# Fitting a minibinder to the co-chaperone Hsc20

The binder covered two helical stretches of Hsc20, a co-chaperone from Anaplasmataceae, where hydrophobic side chains lay among charged, mostly acidic ones.

Target sequence: MYKDYFSLFKLKPQFSINMQTLEQNYIALQSNYHPDLFSLKLEKKLALDTITEINKAYQTLKSSIKRAEYLLEIKGITTNKNDINILEEIFNIQESNSIDLQNQILLSTKAMENAFSVEDFNEAAKQVVRLKYLKKIQEDRSITSCN

Starting binder, 66 residues: SMSEEEKAKKAKLRAEELAQLIEFAGLLMKRIEKTGDEAEKAYLEKLLQKVVKKIKEMMAEAEANQ

Backbone model:
């Protein structure tokens, strides 16, 4: 059993990871556990379960937001989706189309990356929550603007 | 025109937004009850009125689409 998703891909548990290393190790793991390599029904099931978990881990680490959430989770740091100051800010952005959403996403992304780099995990947790809400606004606006 | 998939995605996003706004209103009410600062209370009550208005608008929109 692996220690965490980072160790599965031979990466240190940190936000800044080498994406090429992640991709290379993902491909290698897929090749080792492909169900067609096994003849017994039980072995095939174990290979399928293993490849499913490898894919889940890969998709988690490939996404910067999911990687951030997972990293905070293994460090025991709880995100607060109900931070009233964040919710007030999000409400104001949602109600005003004059605020540059793309710039807010960029600023939040940079703040999240910086927070991880200086190991301010509480600030990282706040920025992860903020960024998730901002991305939802972006998604909603893209659907609504299809008039 | 929107596809059925796009309509379903929009409906899901609207439901999630409504649930989040209801939670936010609850948090505002709790903060209003606890604060001893009259200026903060007045500010939060005004904000709560805006949030409740948005909730009512979204509930009315959801009913019209049923």
């Amino acid at each position: 059993m692996y220690k965490d998703y980072f160790s599965l891909f031979k990466l240190k548990p940190q936000f800044s990871i080498n994406m090429q290393t992640l991709e290379q190790n993902y491909i290698a793991l897929q090749s080792n556990y492909h169900p067609d390599l096994f003849s017994l029904k039980l072995e095939k099931k174990l290979a399928l379960d293993t490849i499913t978990e490898i894919n889940k881990a890969y998709q988690t680490l490939k996404s910067s937001i999911k990687r951030a959430e997972y990293l905070l989770e293994i460090k025991g740091i709880t995100t607060n989706k109900n931070d009233i100051n964040i919710l007030e800010e999000i409400f104001n952005i949602q109600e005003s189309n004059s605020i540059d959403l793309q710039n807010q996403i960029l600023l939040s992304t940079k703040a999240m990356e910086n927070a991880f780099s200086v190991e301010d995990f509480n600030e990282a947790a706040k920025q992860v929550v903020r960024l998730k809400y901002l991305k939802k606004i972006q998604e909603d606006r893209s659907i609504t603007s299809c008039n | 025109s929107m596809s059925e998939e796009e309509k379903a995605k929009k409906a899901k996003l609207r439901a999630e937004e409504l649930a989040q706004l209801i939670e936010f209103a609850g948090l505002l009410m709790k903060r209003i009850e606890k604060t001893g600062d009259e200026a903060e209370k007045a500010y939060l009550e005004k904000l709560l009125q805006k949030v409740v208005k948005k909730i009512k608008e979204m509930m009315a929109e959801a009913e019209a689409n049923q």

One stretch presented the target's Ile84, Leu87, Glu88, Phe91 and Glu95, with Asn82 in the preceding loop; the other ran from Tyr133 to Thr144. The binder's first helix touched both, and its second lay against Glu88, Phe91 and Glu95.

All structures and shifts in binding came from computation, not experiment. Each step made replacements in the working design, the best binder up to that point.

## Step 1: Gln20 to Tyr, Lys54 to Val

The binder's Gln20 lay against target Leu87 and Tyr133, while Lys54 touched Phe91 and formed a salt bridge with Glu95. Computed binding hardly changed, and the working design stayed. Tyr20 added contact with Ile90 and a hydrogen bond to Gln94, perhaps offsetting the lost salt bridge; Val54 still touched Phe91.

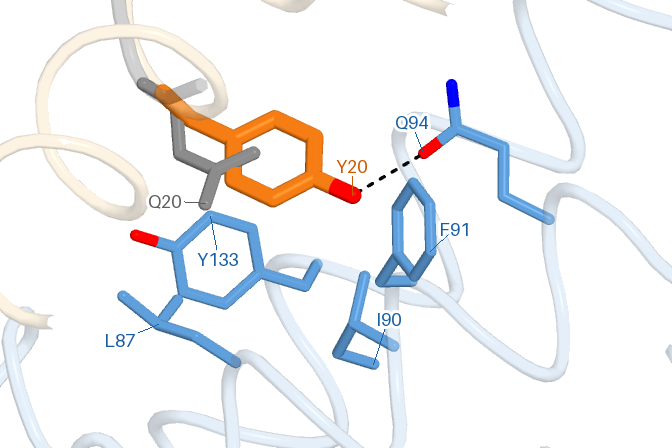
Gln20 (gray) to Tyr (orange), with target Leu87, Ile90, Gln94 and Tyr133 (blue). Dashes in these pictures mark polar contacts in a single prediction; the text goes by what most predictions agree on, which may be fewer bonds.

## Step 2: Lys9 to Arg, Tyr43 to His

Lys9, in the first helix, paired with target Glu139 and touched Ile143; Tyr43, in the second, hydrogen-bonded to Glu88. The variant ranked higher and became the working design. His43 kept the hydrogen bond, but Arg9 only grazed Ile143, so these contacts did not explain the gain.

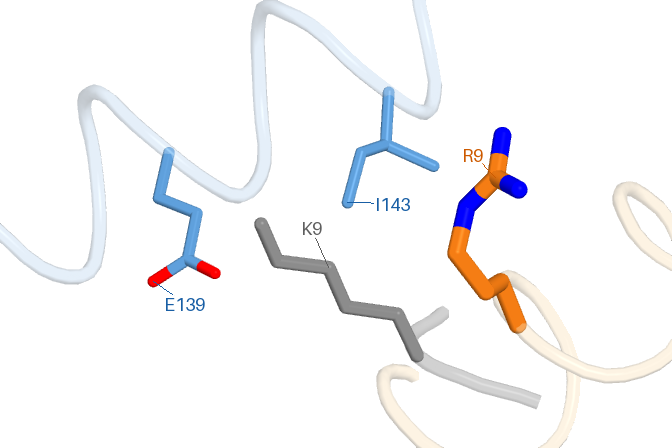
Lys9 to Arg, beside target Glu139 and Ile143.

## Step 3: Phe24 to Gly, Arg31 to Leu

In the first helix, Phe24 rested on target Leu87, Glu88 and Phe91, and Arg31 on Ile84. Computed binding went down sharply, and no reliable complex emerged. Glycine probably left a hydrophobic gap and loosened the helix, although Leu31 may have contributed.

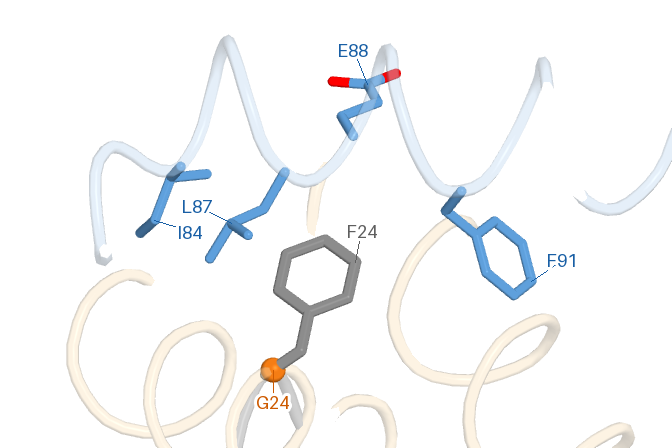
Phe24 to Gly, overlaid on the earlier pose near target Leu87, Glu88 and Phe91.

## Step 4: Leu27 to Lys, Lys54 to Ile

Leu27 touched target Asn82 and Ile84, while Lys54 spanned Phe91 and Glu95. The predicted effect was strongly negative, leaving the binder's placement uncertain. A charge beside hydrophobic Ile84 and an uncompensated loss of the salt bridge were both plausible causes.

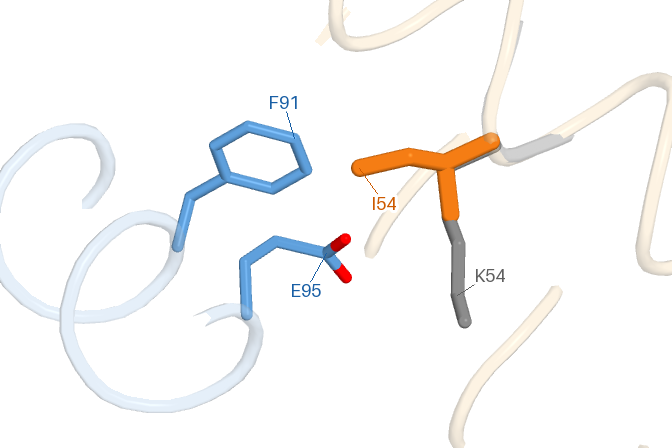
Lys54 to Ile, overlaid on the earlier pose near target Phe91 and Glu95.

## Step 5: His43 to Leu, Lys54 to His

His43 and Lys54 linked the second helix to target Glu88 and Glu95. The variant ranked far lower and could not be placed reliably. Leucine's side chain cannot hydrogen-bond, and histidine is short and mostly neutral, so both links may have broken.

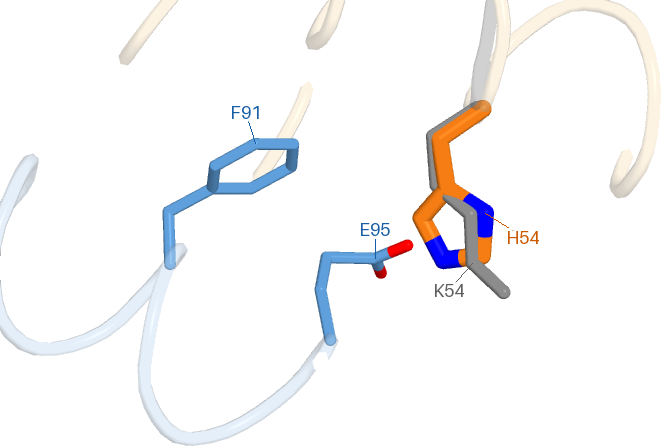
Lys54 to His, overlaid on the earlier pose near target Phe91 and Glu95.

## Step 6: Lys10 to Thr, Leu27 to Ser

Lys10 lay against target Ile143 and Thr144, and Leu27 against Asn82 and Ile84. The modelled interaction got weaker. Thr10 only brushed Ile143, and Ser27 scarcely reached its two partners, suggesting that these small polar side chains covered too little surface.

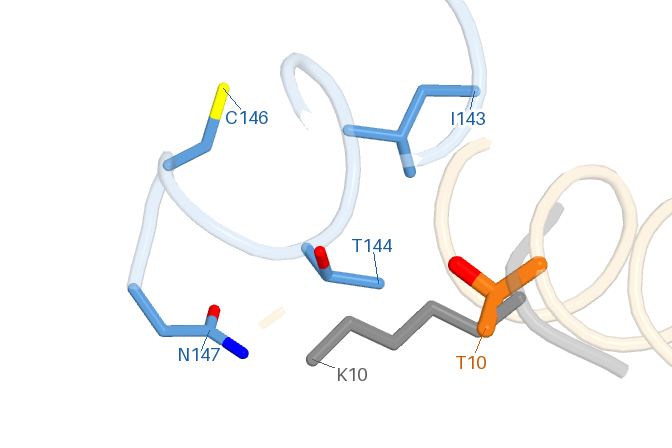
Lys10 to Thr, near target Ile143 and Thr144.

## Step 7: His43 to Gln, Leu47 to Trp

His43 hydrogen-bonded to target Glu88, and Leu47, one turn along, touched Glu88 and Phe91. The pair was predicted to impair binding severely. No dependable arrangement was found; tryptophan may have been too bulky for the space leucine filled.

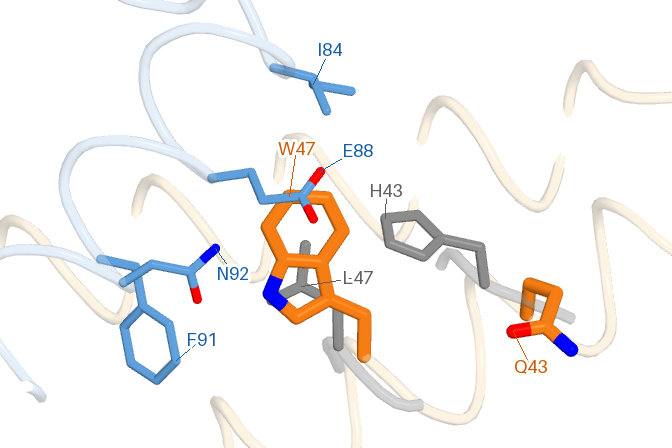
Leu47 to Trp and His43 to Gln, overlaid on the earlier pose near target Glu88 and Phe91.

## Step 8: Glu16 to Gln, Phe24 to Asn

Glu16 formed a salt bridge with target Lys136, and Phe24 covered Leu87, Glu88 and Phe91. Computed binding went far down. The binder shifted, with Gln16 grazing target Lys62 and Asn24 finding no lasting partner. Removing both a charge pair and an aromatic ring probably undermined the original fit.

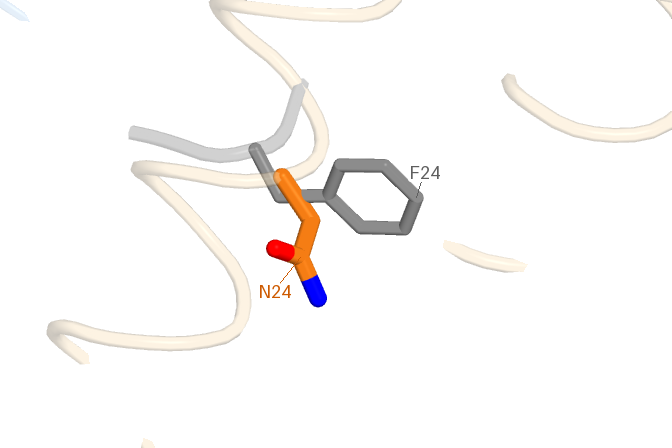
Phe24 to Asn, with the old binder overlaid on the new pose and no target residue close enough to draw.

## Step 9: Lys10 to Tyr, Val51 to Met

Lys10 contacted target Ile143 and Thr144, while Val51, in the second helix, met Phe91. The predicted effect was negative. Tyr10 kept only Thr144. Met51 still met Phe91, but the binder's Phe24 no longer did, possibly because the longer methionine crowded it.

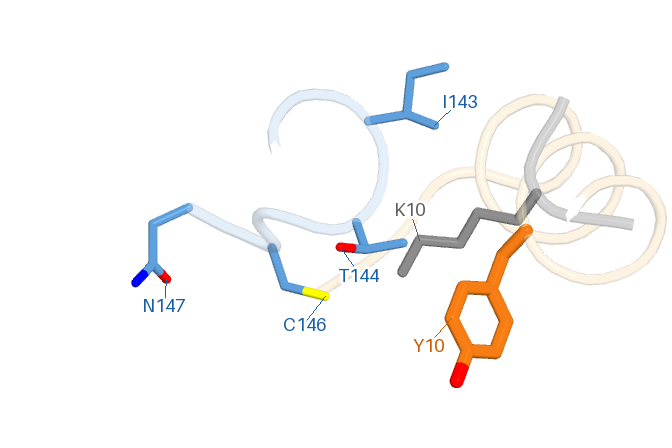
Lys10 to Tyr, near target Ile143 and Thr144.

## Step 10: Leu47 to Asn, Lys50 to Trp

Both original residues leaned on target Phe91, and Leu47 also on Glu88. The modelled interaction got much weaker, with no trustworthy geometry. Polar asparagine and bulky tryptophan could each have disturbed the packing around Phe91.

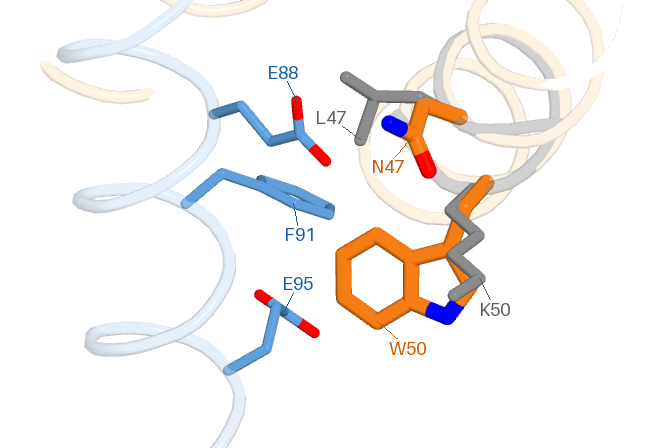
Leu47 to Asn and Lys50 to Trp, overlaid on the earlier pose near target Glu88, Phe91 and Glu95.

## Step 11: Arg9 to Phe, Glu17 to Thr

Arg9 grazed target Ile143, and Glu17 hydrogen-bonded to Gln94. The variant ranked about level and was not kept. Phe9 settled against Glu139 and Ile143, while Thr17 scarcely reached Gln94 and some packing elsewhere disappeared. Gains and losses may have cancelled.

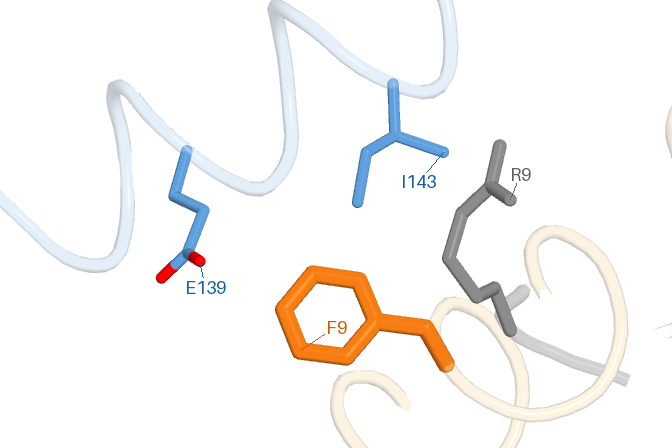
Arg9 to Phe, beside target Glu139 and Ile143.

## Step 12: Leu27 to Tyr, Lys54 to Arg

Leu27 sat on target Asn82 and Ile84, and Lys54 on Phe91 and Glu95. Computed binding went down steeply. Both replacements nevertheless kept those partners, and Tyr27 added a hydrogen bond to Asn82. Some distant packing on Ile143 and Thr144 vanished, but that had also happened in step 11, so the drop remained unexplained.

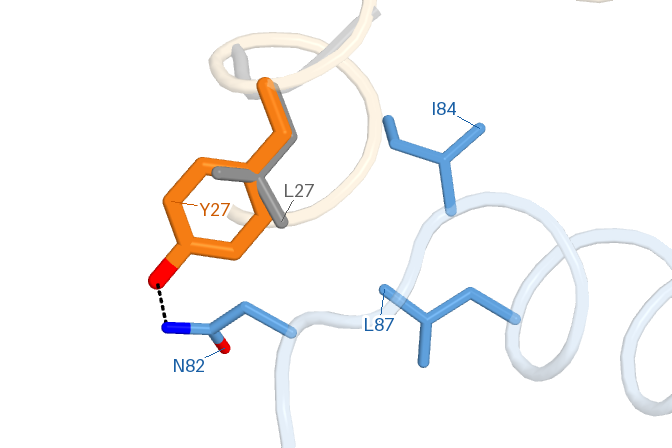
Leu27 to Tyr, beside target Asn82, Ile84 and Leu87.

## Step 13: Leu47 to Ile, Val51 to Leu

Leu47 and Val51 both pressed against target Phe91. The variant ranked far lower. Leu51 still reached that ring, but Ile47 touched only Glu88, and the binder's Leu21 also lost Phe91. Shape apparently mattered here even when hydrophobicity was preserved.

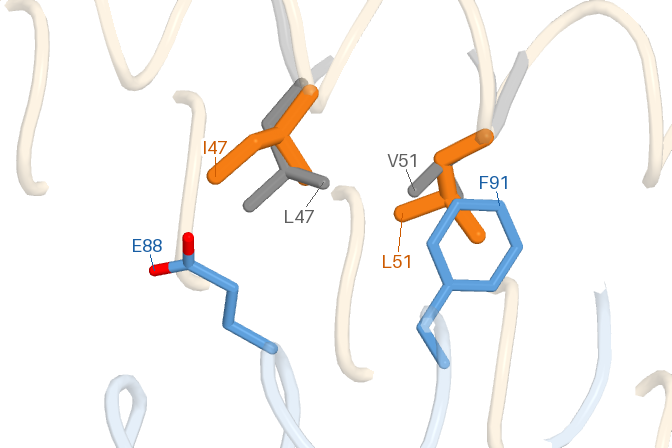
Leu47 to Ile and Val51 to Leu, beside target Glu88 and Phe91.

## Step 14: Glu45 to Leu, Lys54 to Ile

Glu45 had no regular target partner, whereas Lys54 engaged Phe91 and Glu95. The replacements were predicted to impair binding greatly, and the binder's position was unresolved. Losing the salt bridge without the added contacts of step 1 was a possible cause, though Leu45 could not be excluded.

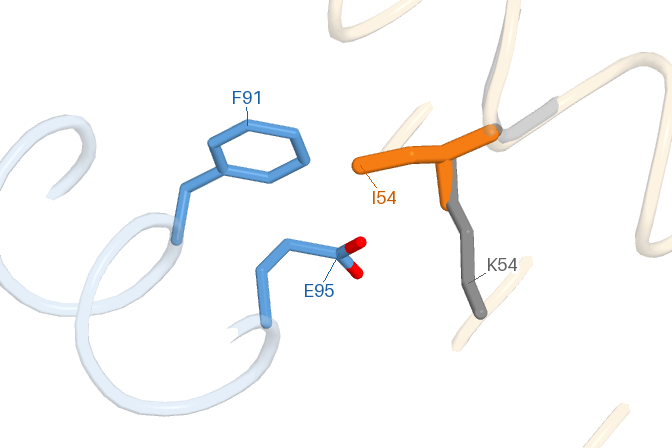
Lys54 to Ile, overlaid on the earlier pose near target Phe91 and Glu95.

## Step 15: Leu18 to Glu, Leu47 to Ala

Leu18 made no lasting target contact; Leu47 touched Glu88 and Phe91. The modelled interaction became far weaker, without a reliable structure for the complex. Alanine was probably too short to reach Phe91, and Glu18 may have unsettled the binder's fold.

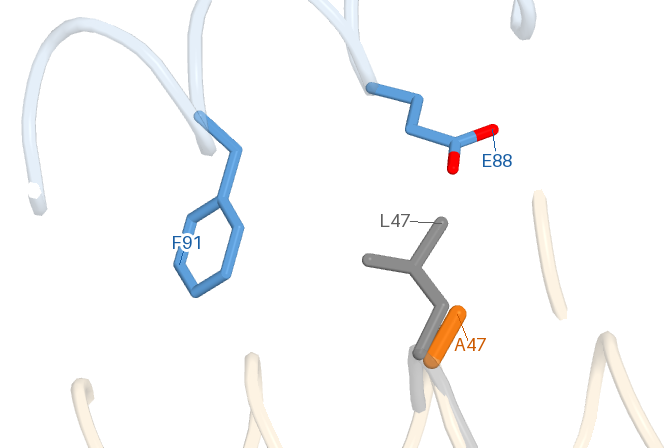
Leu47 to Ala, overlaid on the earlier pose near target Glu88 and Phe91.

## Step 16: Lys12 to Glu, Glu17 to Thr

In the first helix, Lys12 had no consistent target contact, and Glu17 hydrogen-bonded to target Gln94. Computed binding went up, making this the working design. Glu12 found no partner and Thr17 only brushed Gln94, but the binder's Arg9 now lay against Glu139. Because Thr17 had also appeared in the neutral step 11, Glu12 may have helped, perhaps by positioning Arg9.

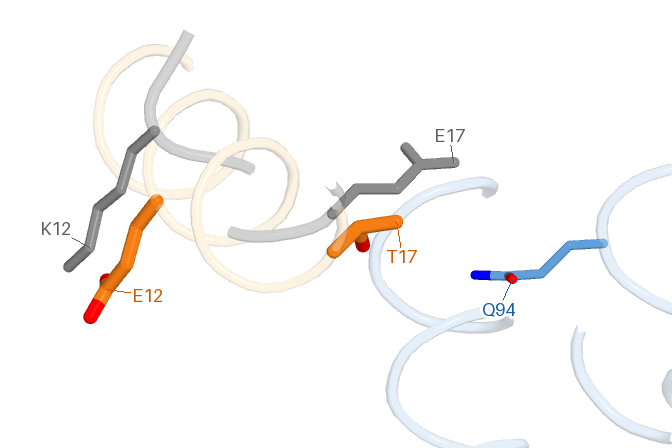
Glu17 to Thr and Lys12 to Glu, with target Gln94.

## Step 17: Lys10 to Leu, Glu23 to Val

Lys10 now paired with target Asp140 and touched Ile143, while Glu23 hydrogen-bonded to Asn82. The predicted effect was positive, and both replacements were kept. Leu10 rested on Asp140 and Ile143, and Val23 grazed Asn82. The binder's Arg14 gained a salt bridge to Asp140 and a hydrogen bond to Thr144, suggesting that leucine supplied nonpolar packing while arginine took over the charge pairing.

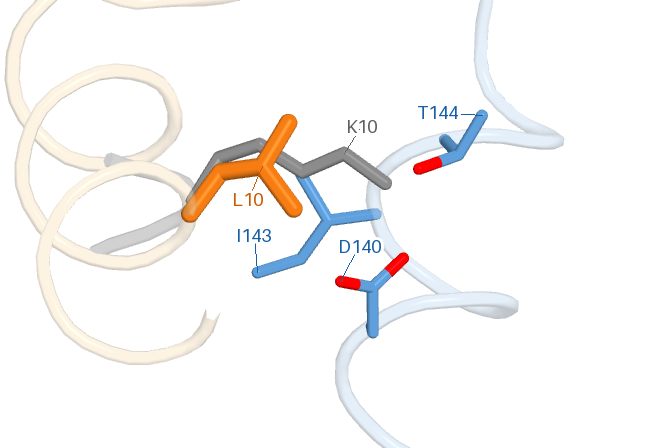
Lys10 to Leu, beside target Asp140, Ile143 and Thr144.

## The final design

The design from step 17 was the best overall, ranking far higher than the start, with a confidently predicted interface. It carried Arg9, Leu10, Glu12, Thr17, Val23 and His43.

Final sequence: SMSEEEKARLAELRAETLAQLIVFAGLLMKRIEKTGDEAEKAHLEKLLQKVVKKIKEMMAEAEANQ

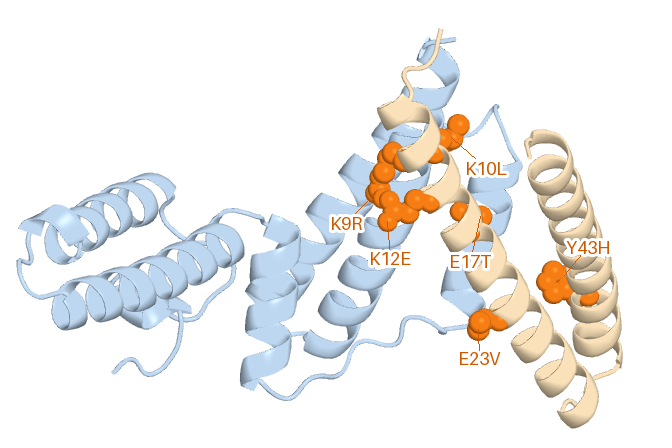
The final complex, with the target pale blue, the binder pale orange and the changed side chains as orange spheres.

## What Hsc20 wanted from a binder

The predictions favored a closely fitted cluster around target Phe91, made from the binder's Leu21, Phe24, Leu47, Val51 and Lys50. Aromatic Phe24 extended this cover to Ile84 and Leu87, with Leu27 beside Asn82. On the other target helix, the binder's Leu10 and Leu13 supplied aliphatic packing.

Complementary polar groups were favored around these patches: binder Arg9 opposite target Glu139, Arg14 opposite Asp140, Glu16 opposite Lys136, His43 opposite Glu88, and Lys54 opposite Glu95. That last salt bridge was dispensable only in the variant carrying Tyr20.

Replacements came in pairs, so individual roles remained inferences. Still, the predictions argued against small or polar residues at binder position 24, reshaping positions 47 and 51, and exchanging Leu27 for a charged, small or aromatic residue.